Client: The target is UPF0235 protein HA274_00240, from the TACK group: MNLVETKDGTIMEVFVKPNQQQFKVALEGEEIVVFSTEEPAKNKANKEIIKELSRLFKTQVELASGATSREKKLAVKGLNKAETERIIRESGR

The starting nanobody, numbered sequentially like the target, is: QVQLQESGGGLEQPGGSLRLSCATSGVTLDRYFMGWYRQAPGKQRELVATFLSVVTADYADFVEGRFTISRDNAKNTVYLQMNGLRPEDTAVYYCHAEPVYNPDGPDEEYWGQGTQVTVSS

Computed backbone of the complex, before any changes:
Amino acid sequence: MNLVETKDGTIMEVFVKPNQQQFKVALEGEEIVVFSTEEPAKNKANKEIIKELSRLFKTQVELASGATSREKKLAVKGLNKAETERIIRESGR
Amino acid sequence: QVQLQESGGGLEQPGGSLRLSCATSGVTLDRYFMGWYRQAPGKQRELVATFLSVVTADYADFVEGRFTISRDNAKNTVYLQMNGLRPEDTAVYYCHAEPVYNPDGPDEEYWGQGTQVTVSS
């Protein structure tokens, strides 16, 4: 699981699958996979991802890199690595 | 209360430039997706540009590098620099705020009243 703890929170690297039936976060092996209901080319996927992950982690999530890529780095504010990992594992199943 | 006020529209020639401003109140700019939409007569409102983060913005394909969204957090103002204007850019331009994460308050988007941009043919 690609998590890097920082002074201000945790950065996670995710792979985005667009055009899915429902939004969810899952682990596929050690890769964090975000299932987005939106098309990738219309900015709506990025907004959905940021909003839904902020709700999941109950804190602000920011897009650190990968605005035009399916591989994205997202900053989860105010959570350490262990807290972030726990929430990801719980949301997967 | 969130309030958005656009200004800077007007009449311009093809190839000309305008800078739109959106003065905001009741908004912490980092907590909202701040952006610009436009609506031409008889058409649906469409995205022009939106912030996704402090440093990242997304643009509609028709912008073709001619417009730049920016902001000044000290003035609580969002801008749209419009260069290389074309008659097809004629529309009412709206400032838009969509909350990113607001667990203790309203989870609703806000629109300004719009500013008219007219590019002569």

Consultant: Every structure and binding outcome here comes from computation, not measurement.

Client: What does F33Y do? The binder's Phe33, in CDR1, rests against target Lys47, Ile50 and Lys51.

Consultant: It is predicted to be strongly deleterious, and no reliable bound arrangement emerges. Tyrosine adds only a hydroxyl, so this spot on the target helix may lack room or a partner for a polar tip.

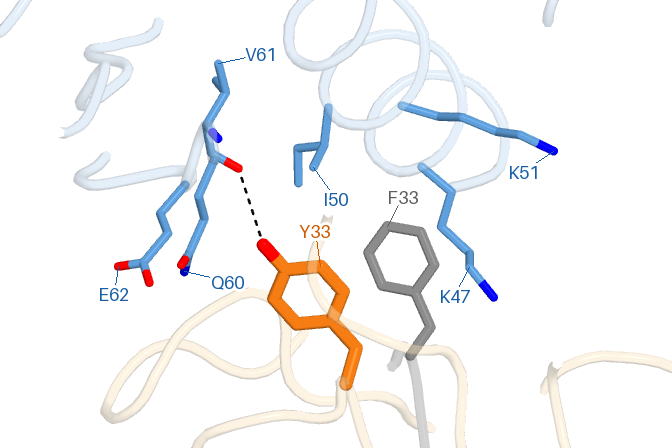
F33Y near target Lys47, Ile50 and Lys51, with the old side chain gray, the new one orange and target residues blue. In every panel, a dashed line is a polar contact in that particular model; the text follows the consensus of the predictions, so the two can differ.

Client: How about T56S with Y101S? Thr56 in CDR2 grazes target Ala67, while Tyr101 in CDR3 lies against target Ser54, Arg55, Lys58 and Thr59 and hydrogen-bonds to the Lys58 backbone.

Consultant: This variant underperforms the starting design in silico. Ser56 has no consistent contact, and Ser101 only brushes target Ser54. Losing the ring's broad surface is the likely cost, though the edits are not separated.

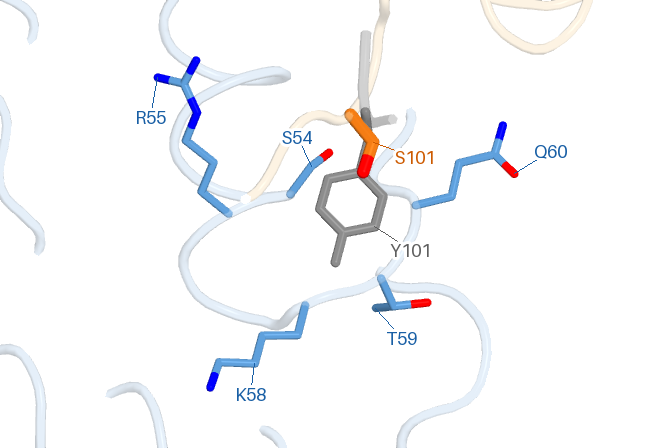
Y101S near target Ser54, Arg55, Lys58 and Thr59.

Client: And R31N with L52I? Arg31 in CDR1 skims target Gln60, and Leu52 in CDR2 sits against target Asn46 and Lys47.

Consultant: The pair is predicted to be neutral, so the starting design stays. Asn31 remains peripheral, and Ile52 keeps target Asn46 while trading Lys47 for Asn43, perhaps an even exchange.

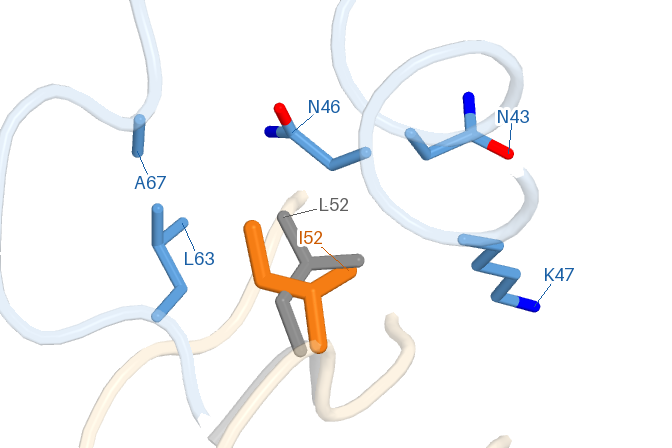
L52I near target Asn43, Asn46 and Lys47.

Client: What about D30S with V100I? The backbone of Asp30 in CDR1 hydrogen-bonds to target Gln60, and Val100 in CDR3 lightly touches target Ile50, Lys51 and Ser54.

Consultant: Together they are predicted to stabilize the complex, and this variant becomes the running best. Ser30 keeps the backbone bond, while the longer Ile100 reaches target Gln60. That packing may help, but this variant alone cannot assign credit.

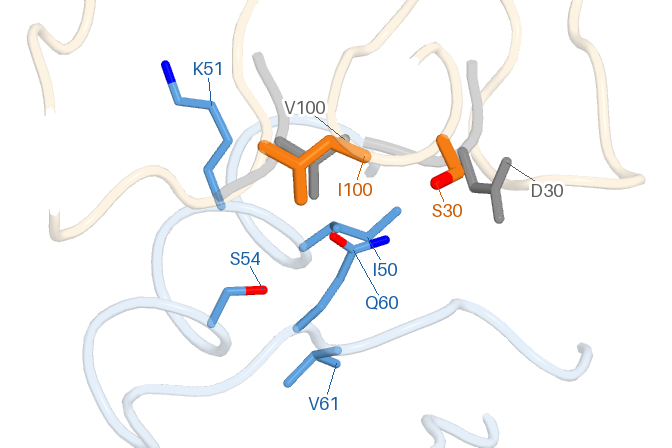
V100I and D30S near target Ile50, Lys51, Ser54 and Gln60.

Client: What happens with T56V? The binder's Thr56 now just brushes target Leu63.

Consultant: It outperforms the running best in silico and is carried forward. Val56 lightly touches target Leu63, Ala64 and Ala67. Binder Leu52 gains packing on Leu63, and binder Ser53 bonds to its backbone, although binder Thr50 loses a hydrogen bond to target Lys47. Replacing a hydroxyl with a methyl probably helps CDR2 settle on this nonpolar patch.

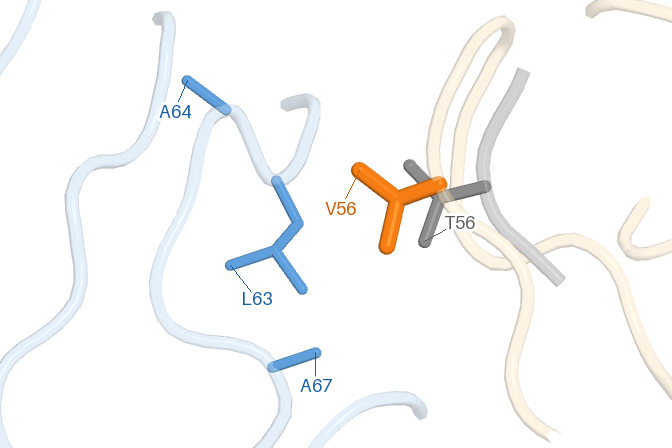
T56V near target Leu63, Ala64 and Ala67.

Client: How do R31V and D107I fare? Arg31 grazes target Gln60, and Asp107 in CDR3 forms a salt bridge with target Arg55.

Consultant: The combination is computed to be unfavorable. Val31 stays marginal, Ile107 scarcely meets Arg55, and binder Ile100 slips off Gln60. Since position 31 contributes little contact, the lost charge pair is the likelier cause.

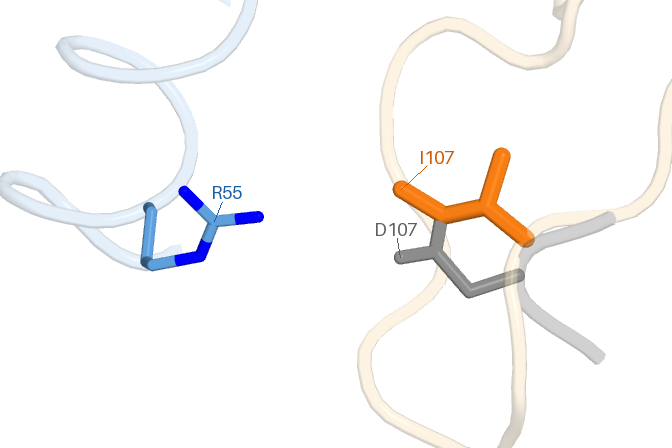
D107I near target Arg55.

Client: What of L52Q with V54K, both in CDR2? Leu52 packs against target Asn46 and Leu63, and binder Val54 skims target Glu62.

Consultant: They are predicted to destabilize the complex. Gln52 hydrogen-bonds to Asn46 but leaves Leu63, while Lys54 pairs with Glu62 but approaches the like-charged target Lys77. Binder Ser30 and Ile100 lose target Gln60, and Ser53 loses its bond to Leu63. The new polar contacts apparently cannot repay those costs.

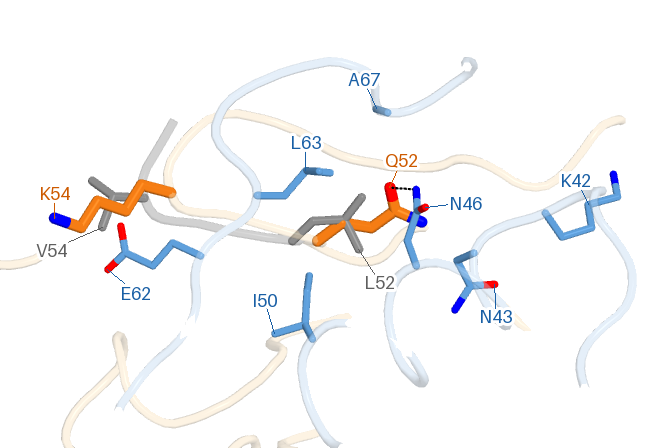
L52Q and V54K near target Asn43, Asn46, Glu62 and Leu63.

Client: And F33D, replacing the ring that lies on target Lys47, Ile50 and Lys51?

Consultant: The edit is computed to be highly unfavorable, with no dependable binding pose. An acid might seem suited to lysines, but their hydrocarbon stems and Ile50 probably need nonpolar cover, which aspartate cannot supply.

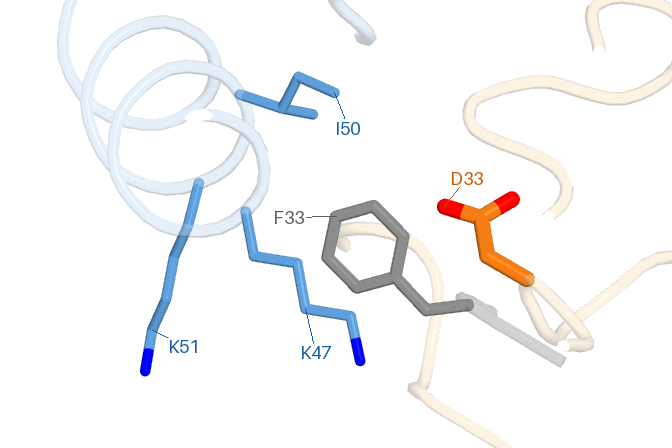
F33D near target Lys47, Ile50 and Lys51.

Client: What does I100V do, given that binder Ile100 rests on target Gln60?

Consultant: Restoring valine is predicted to be deleterious. It only grazes Gln60 and its neighbors. Because Ser30 stays in place, this isolates a benefit of isoleucine, probably the reach of its extra carbon.

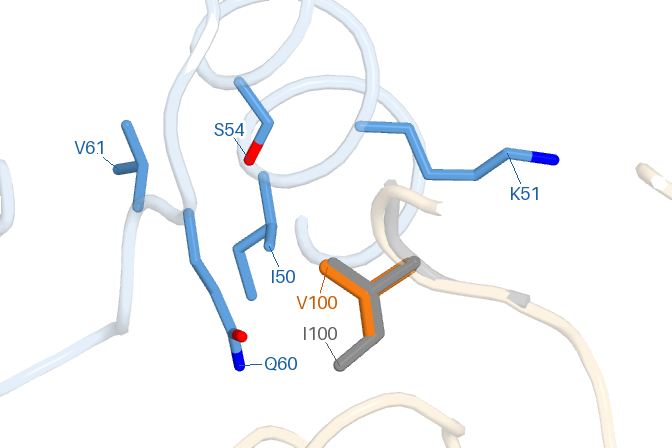
I100V near target Ile50, Lys51, Ser54, Gln60 and Val61.

Client: How about S53N with Y101R? Ser53 bonds to the backbone of target Leu63, and Tyr101 covers target Ser54, Arg55, Lys58 and Thr59.

Consultant: This variant badly underperforms in silico and yields no trustworthy complex. Arginine could be repelled by Arg55 and Lys58, and asparagine could crowd the target strand. Either or both may be responsible.

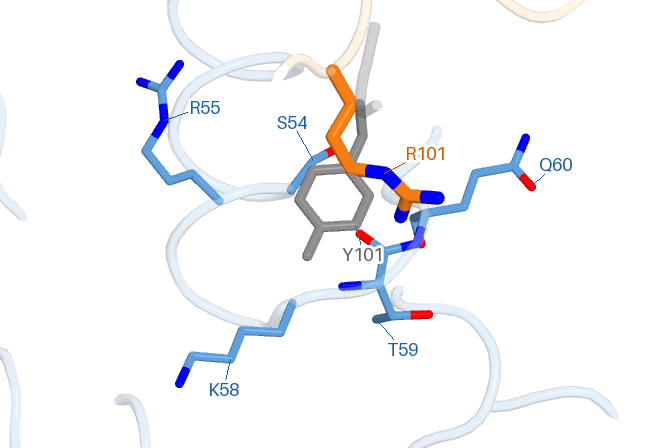
Y101R near target Ser54, Arg55, Lys58 and Thr59.

Client: And L52I with Y101P? Leu52 contacts target Asn46 and Leu63, and Tyr101 spans that same patch from Ser54 to Thr59.

Consultant: The pair is predicted to destabilize the complex severely. Ile52 keeps only Asn46, and Pro101 packs on target Lys51, Ser54 and Arg55, leaving Lys58 and Thr59. Binder Ser53 and Asp58 also lose hydrogen bonds. L52I appeared in an earlier neutral variant, so suspicion falls on proline, which is small and constrains the loop.

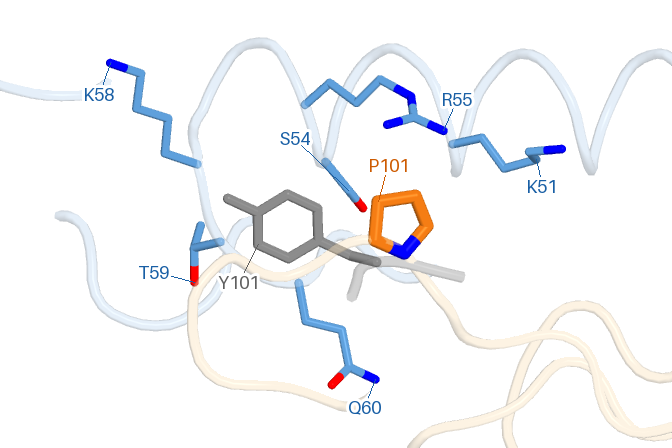
Y101P near target Lys51, Ser54, Arg55, Lys58 and Thr59.

Client: What about V56W? Val56 makes only light contact with target Leu63, Ala64 and Ala67.

Consultant: Tryptophan is computed to be unfavorable here. It packs on target Leu63, Ala64 and Ser65 and bonds to the Ala64 backbone, but binder Leu52 loses Leu63 and Ile100 loses target Gln60. Its bulk seems to buy local contact by displacing other residues.

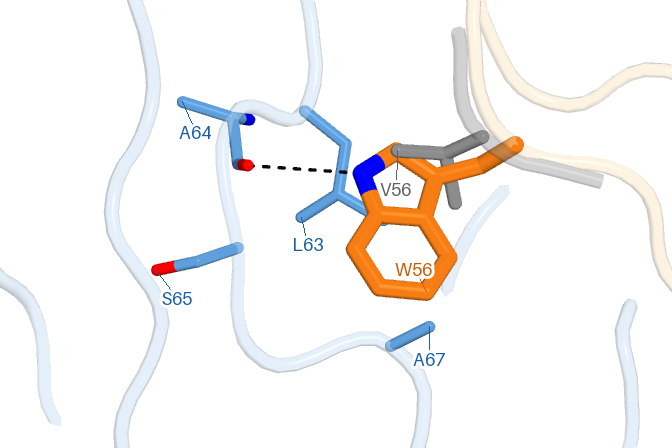
V56W near target Leu63, Ala64, Ser65 and Ala67.

Client: What happens with S53G? The binder's Ser53 hydrogen-bonds to the backbone of target Leu63.

Consultant: Glycine is predicted to be beneficial, making this the running best. It merely brushes target Glu62 and Leu63, but binder Leu52 now bonds backbone to backbone with Leu63 and packs on target Ile50, while Val56 presses onto Leu63. Binder Asp58 loses a bond to the target Asn43 backbone. Glycine's small size and flexibility probably let CDR2 nestle against the strand.

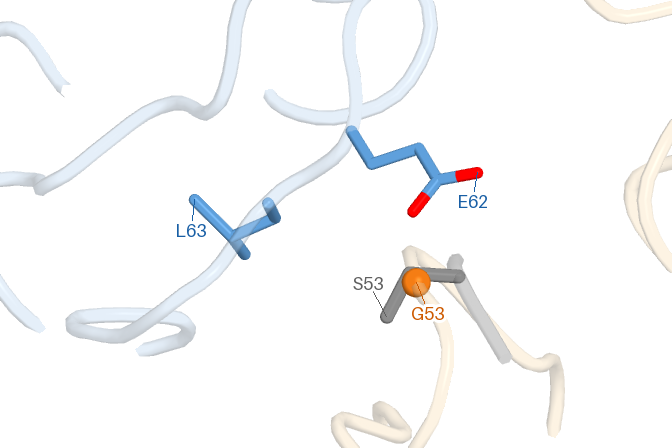
S53G near target Glu62 and Leu63.

Client: How do F33W and L52N fare? Phe33 covers target Lys47, Ile50 and Lys51. Leu52 packs on target Asn46, Ile50 and Leu63, with that backbone bond.

Consultant: They are predicted to be severely deleterious, and no convincing pose is found. Tryptophan may be too large and asparagine too polar for the surface around Ile50, though their effects cannot be separated.

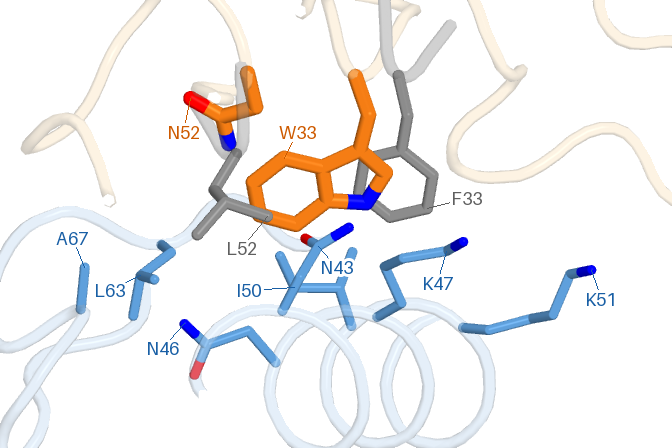
L52N and F33W near target Asn46, Lys47, Ile50, Lys51 and Leu63.

Client: And F33Y with Y101W? Phe33 has those same partners, and Tyr101 now touches target Gln60 as well as Ser54, Arg55, Lys58 and Thr59.

Consultant: In silico, this variant underperforms by a wide margin, without a reliable bound structure. F33Y alone did the same in the starting design, so this says little about Trp101.

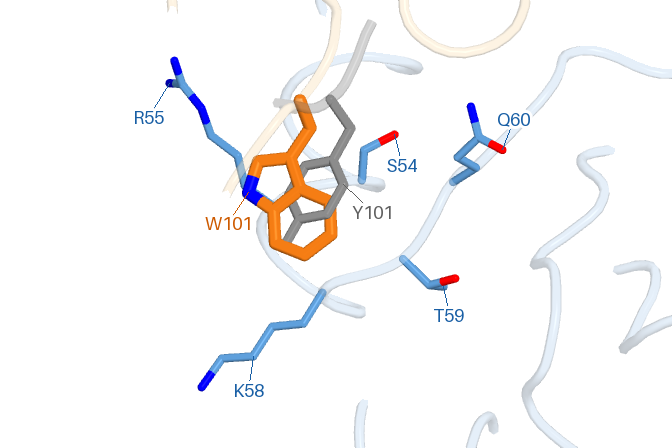
Y101W near target Ser54, Arg55, Lys58, Thr59 and Gln60.

Client: What does R31E do? Binder Arg31 still only skims target Gln60.

Consultant: Reversing the charge is predicted to be neutral, and the edit is not kept. Glu31 is just as peripheral, which probably explains the tolerance. Binder Asp107 gains a salt bridge to target Lys51, without evident benefit.

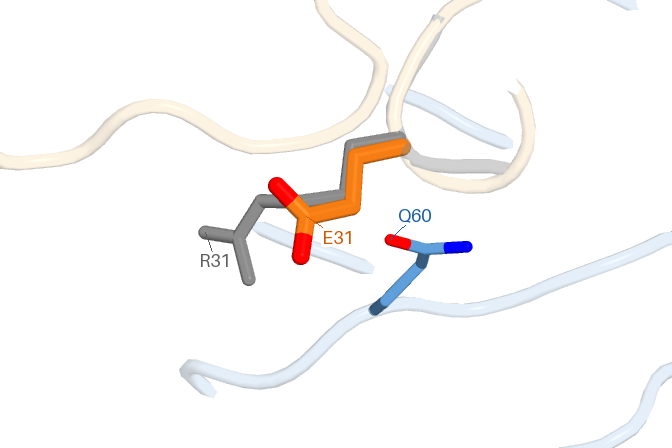
R31E near target Gln60.

Client: What about E98D? Glu98 in CDR3 forms salt bridges with target Lys47 and Lys51.

Consultant: The shorter acid is computed to be unfavorable. Asp98 keeps the same bridges, so the contacts do not explain the result. Its reduced reach may worsen their geometry.

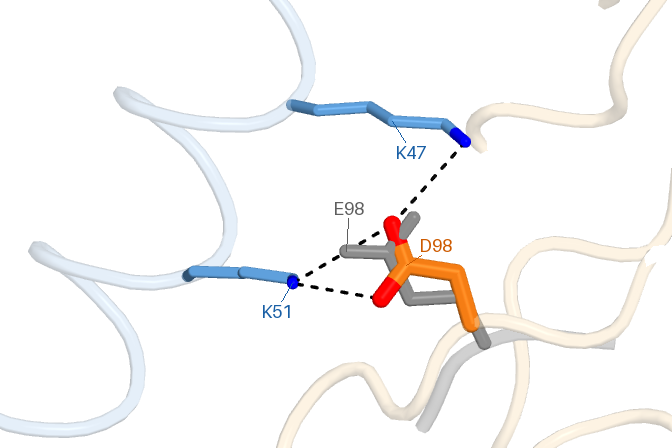
E98D near target Lys47 and Lys51.

Client: And A57T? Ala57 in CDR2 grazes target Ala67.

Consultant: Threonine is predicted to destabilize the complex. Its own contact is unchanged, but binder Leu52 loses target Ile50 and the backbone bond to Leu63, and binder Thr50 leaves target Lys47. The branched side chain may shift the loop.

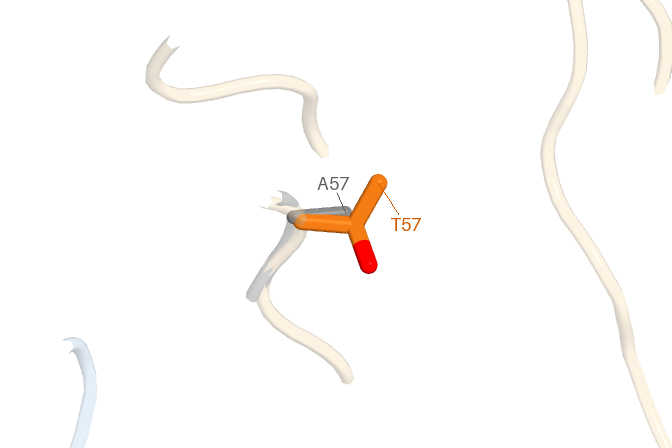
A57T, with no target residue close enough to be drawn.

Client: How does Y101W fare alone? Tyr101 lies across target Ser54, Arg55, Lys58, Thr59 and Gln60.

Consultant: It is computed to be strongly unfavorable. Trp101 keeps those partners except Gln60, a change that hardly explains so large a drop. The bigger ring may fit poorly, or tyrosine's hydroxyl may matter.

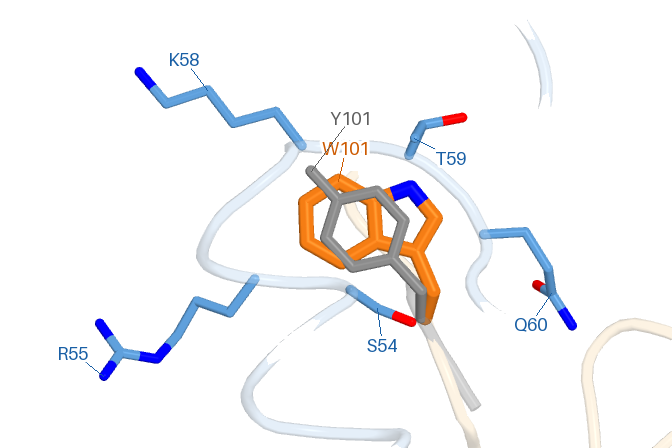
Y101W near target Ser54, Arg55, Lys58, Thr59 and Gln60.

Client: Which design comes out best overall?

Consultant: The one carrying D30S, S53G, T56V and V100I. It far outperforms the start in silico, with a confidently modelled interface. Its sequence is: QVQLQESGGGLEQPGGSLRLSCATSGVTLSRYFMGWYRQAPGKQRELVATFLGVVVADYADFVEGRFTISRDNAKNTVYLQMNGLRPEDTAVYYCHAEPIYNPDGPDEEYWGQGTQVTVSS

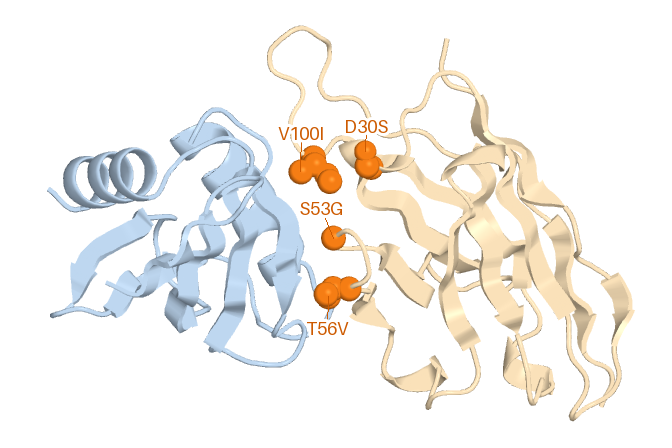
The whole final complex, with the target pale blue, the binder pale orange and side chains that differ from the start as orange spheres.

Client: So what does this target want from a binder?

Consultant: On the target helix, the predictions favor phenylalanine at binder position 33 over Lys47, Ile50 and Lys51, with glutamate at 98 pairing with the lysines. They favor tyrosine at 101 across target Ser54, Arg55, Lys58, Thr59 and Gln60, and isoleucine at 100 against Gln60. An acid at 107, near target Arg55, is probably worth keeping.

Along the target strand around Leu63, they favor a compact, largely nonpolar CDR2: leucine at 52, glycine at 53, valine at 56 and alanine at 57. Binder Asp58 adds hydrogen bonds to target Asn43 and Asn46, and Ser30 meets Gln60 through its backbone, while position 31 appears tolerant.

They argue against replacing Phe33 or Tyr101, even with other aromatics, against shortening Glu98 or Ile100, and against bulk at 56 or 57. Polar residues at 52 also look unpromising, though they appear only alongside other edits. A new contact seems to be of little use if it displaces the packing around it.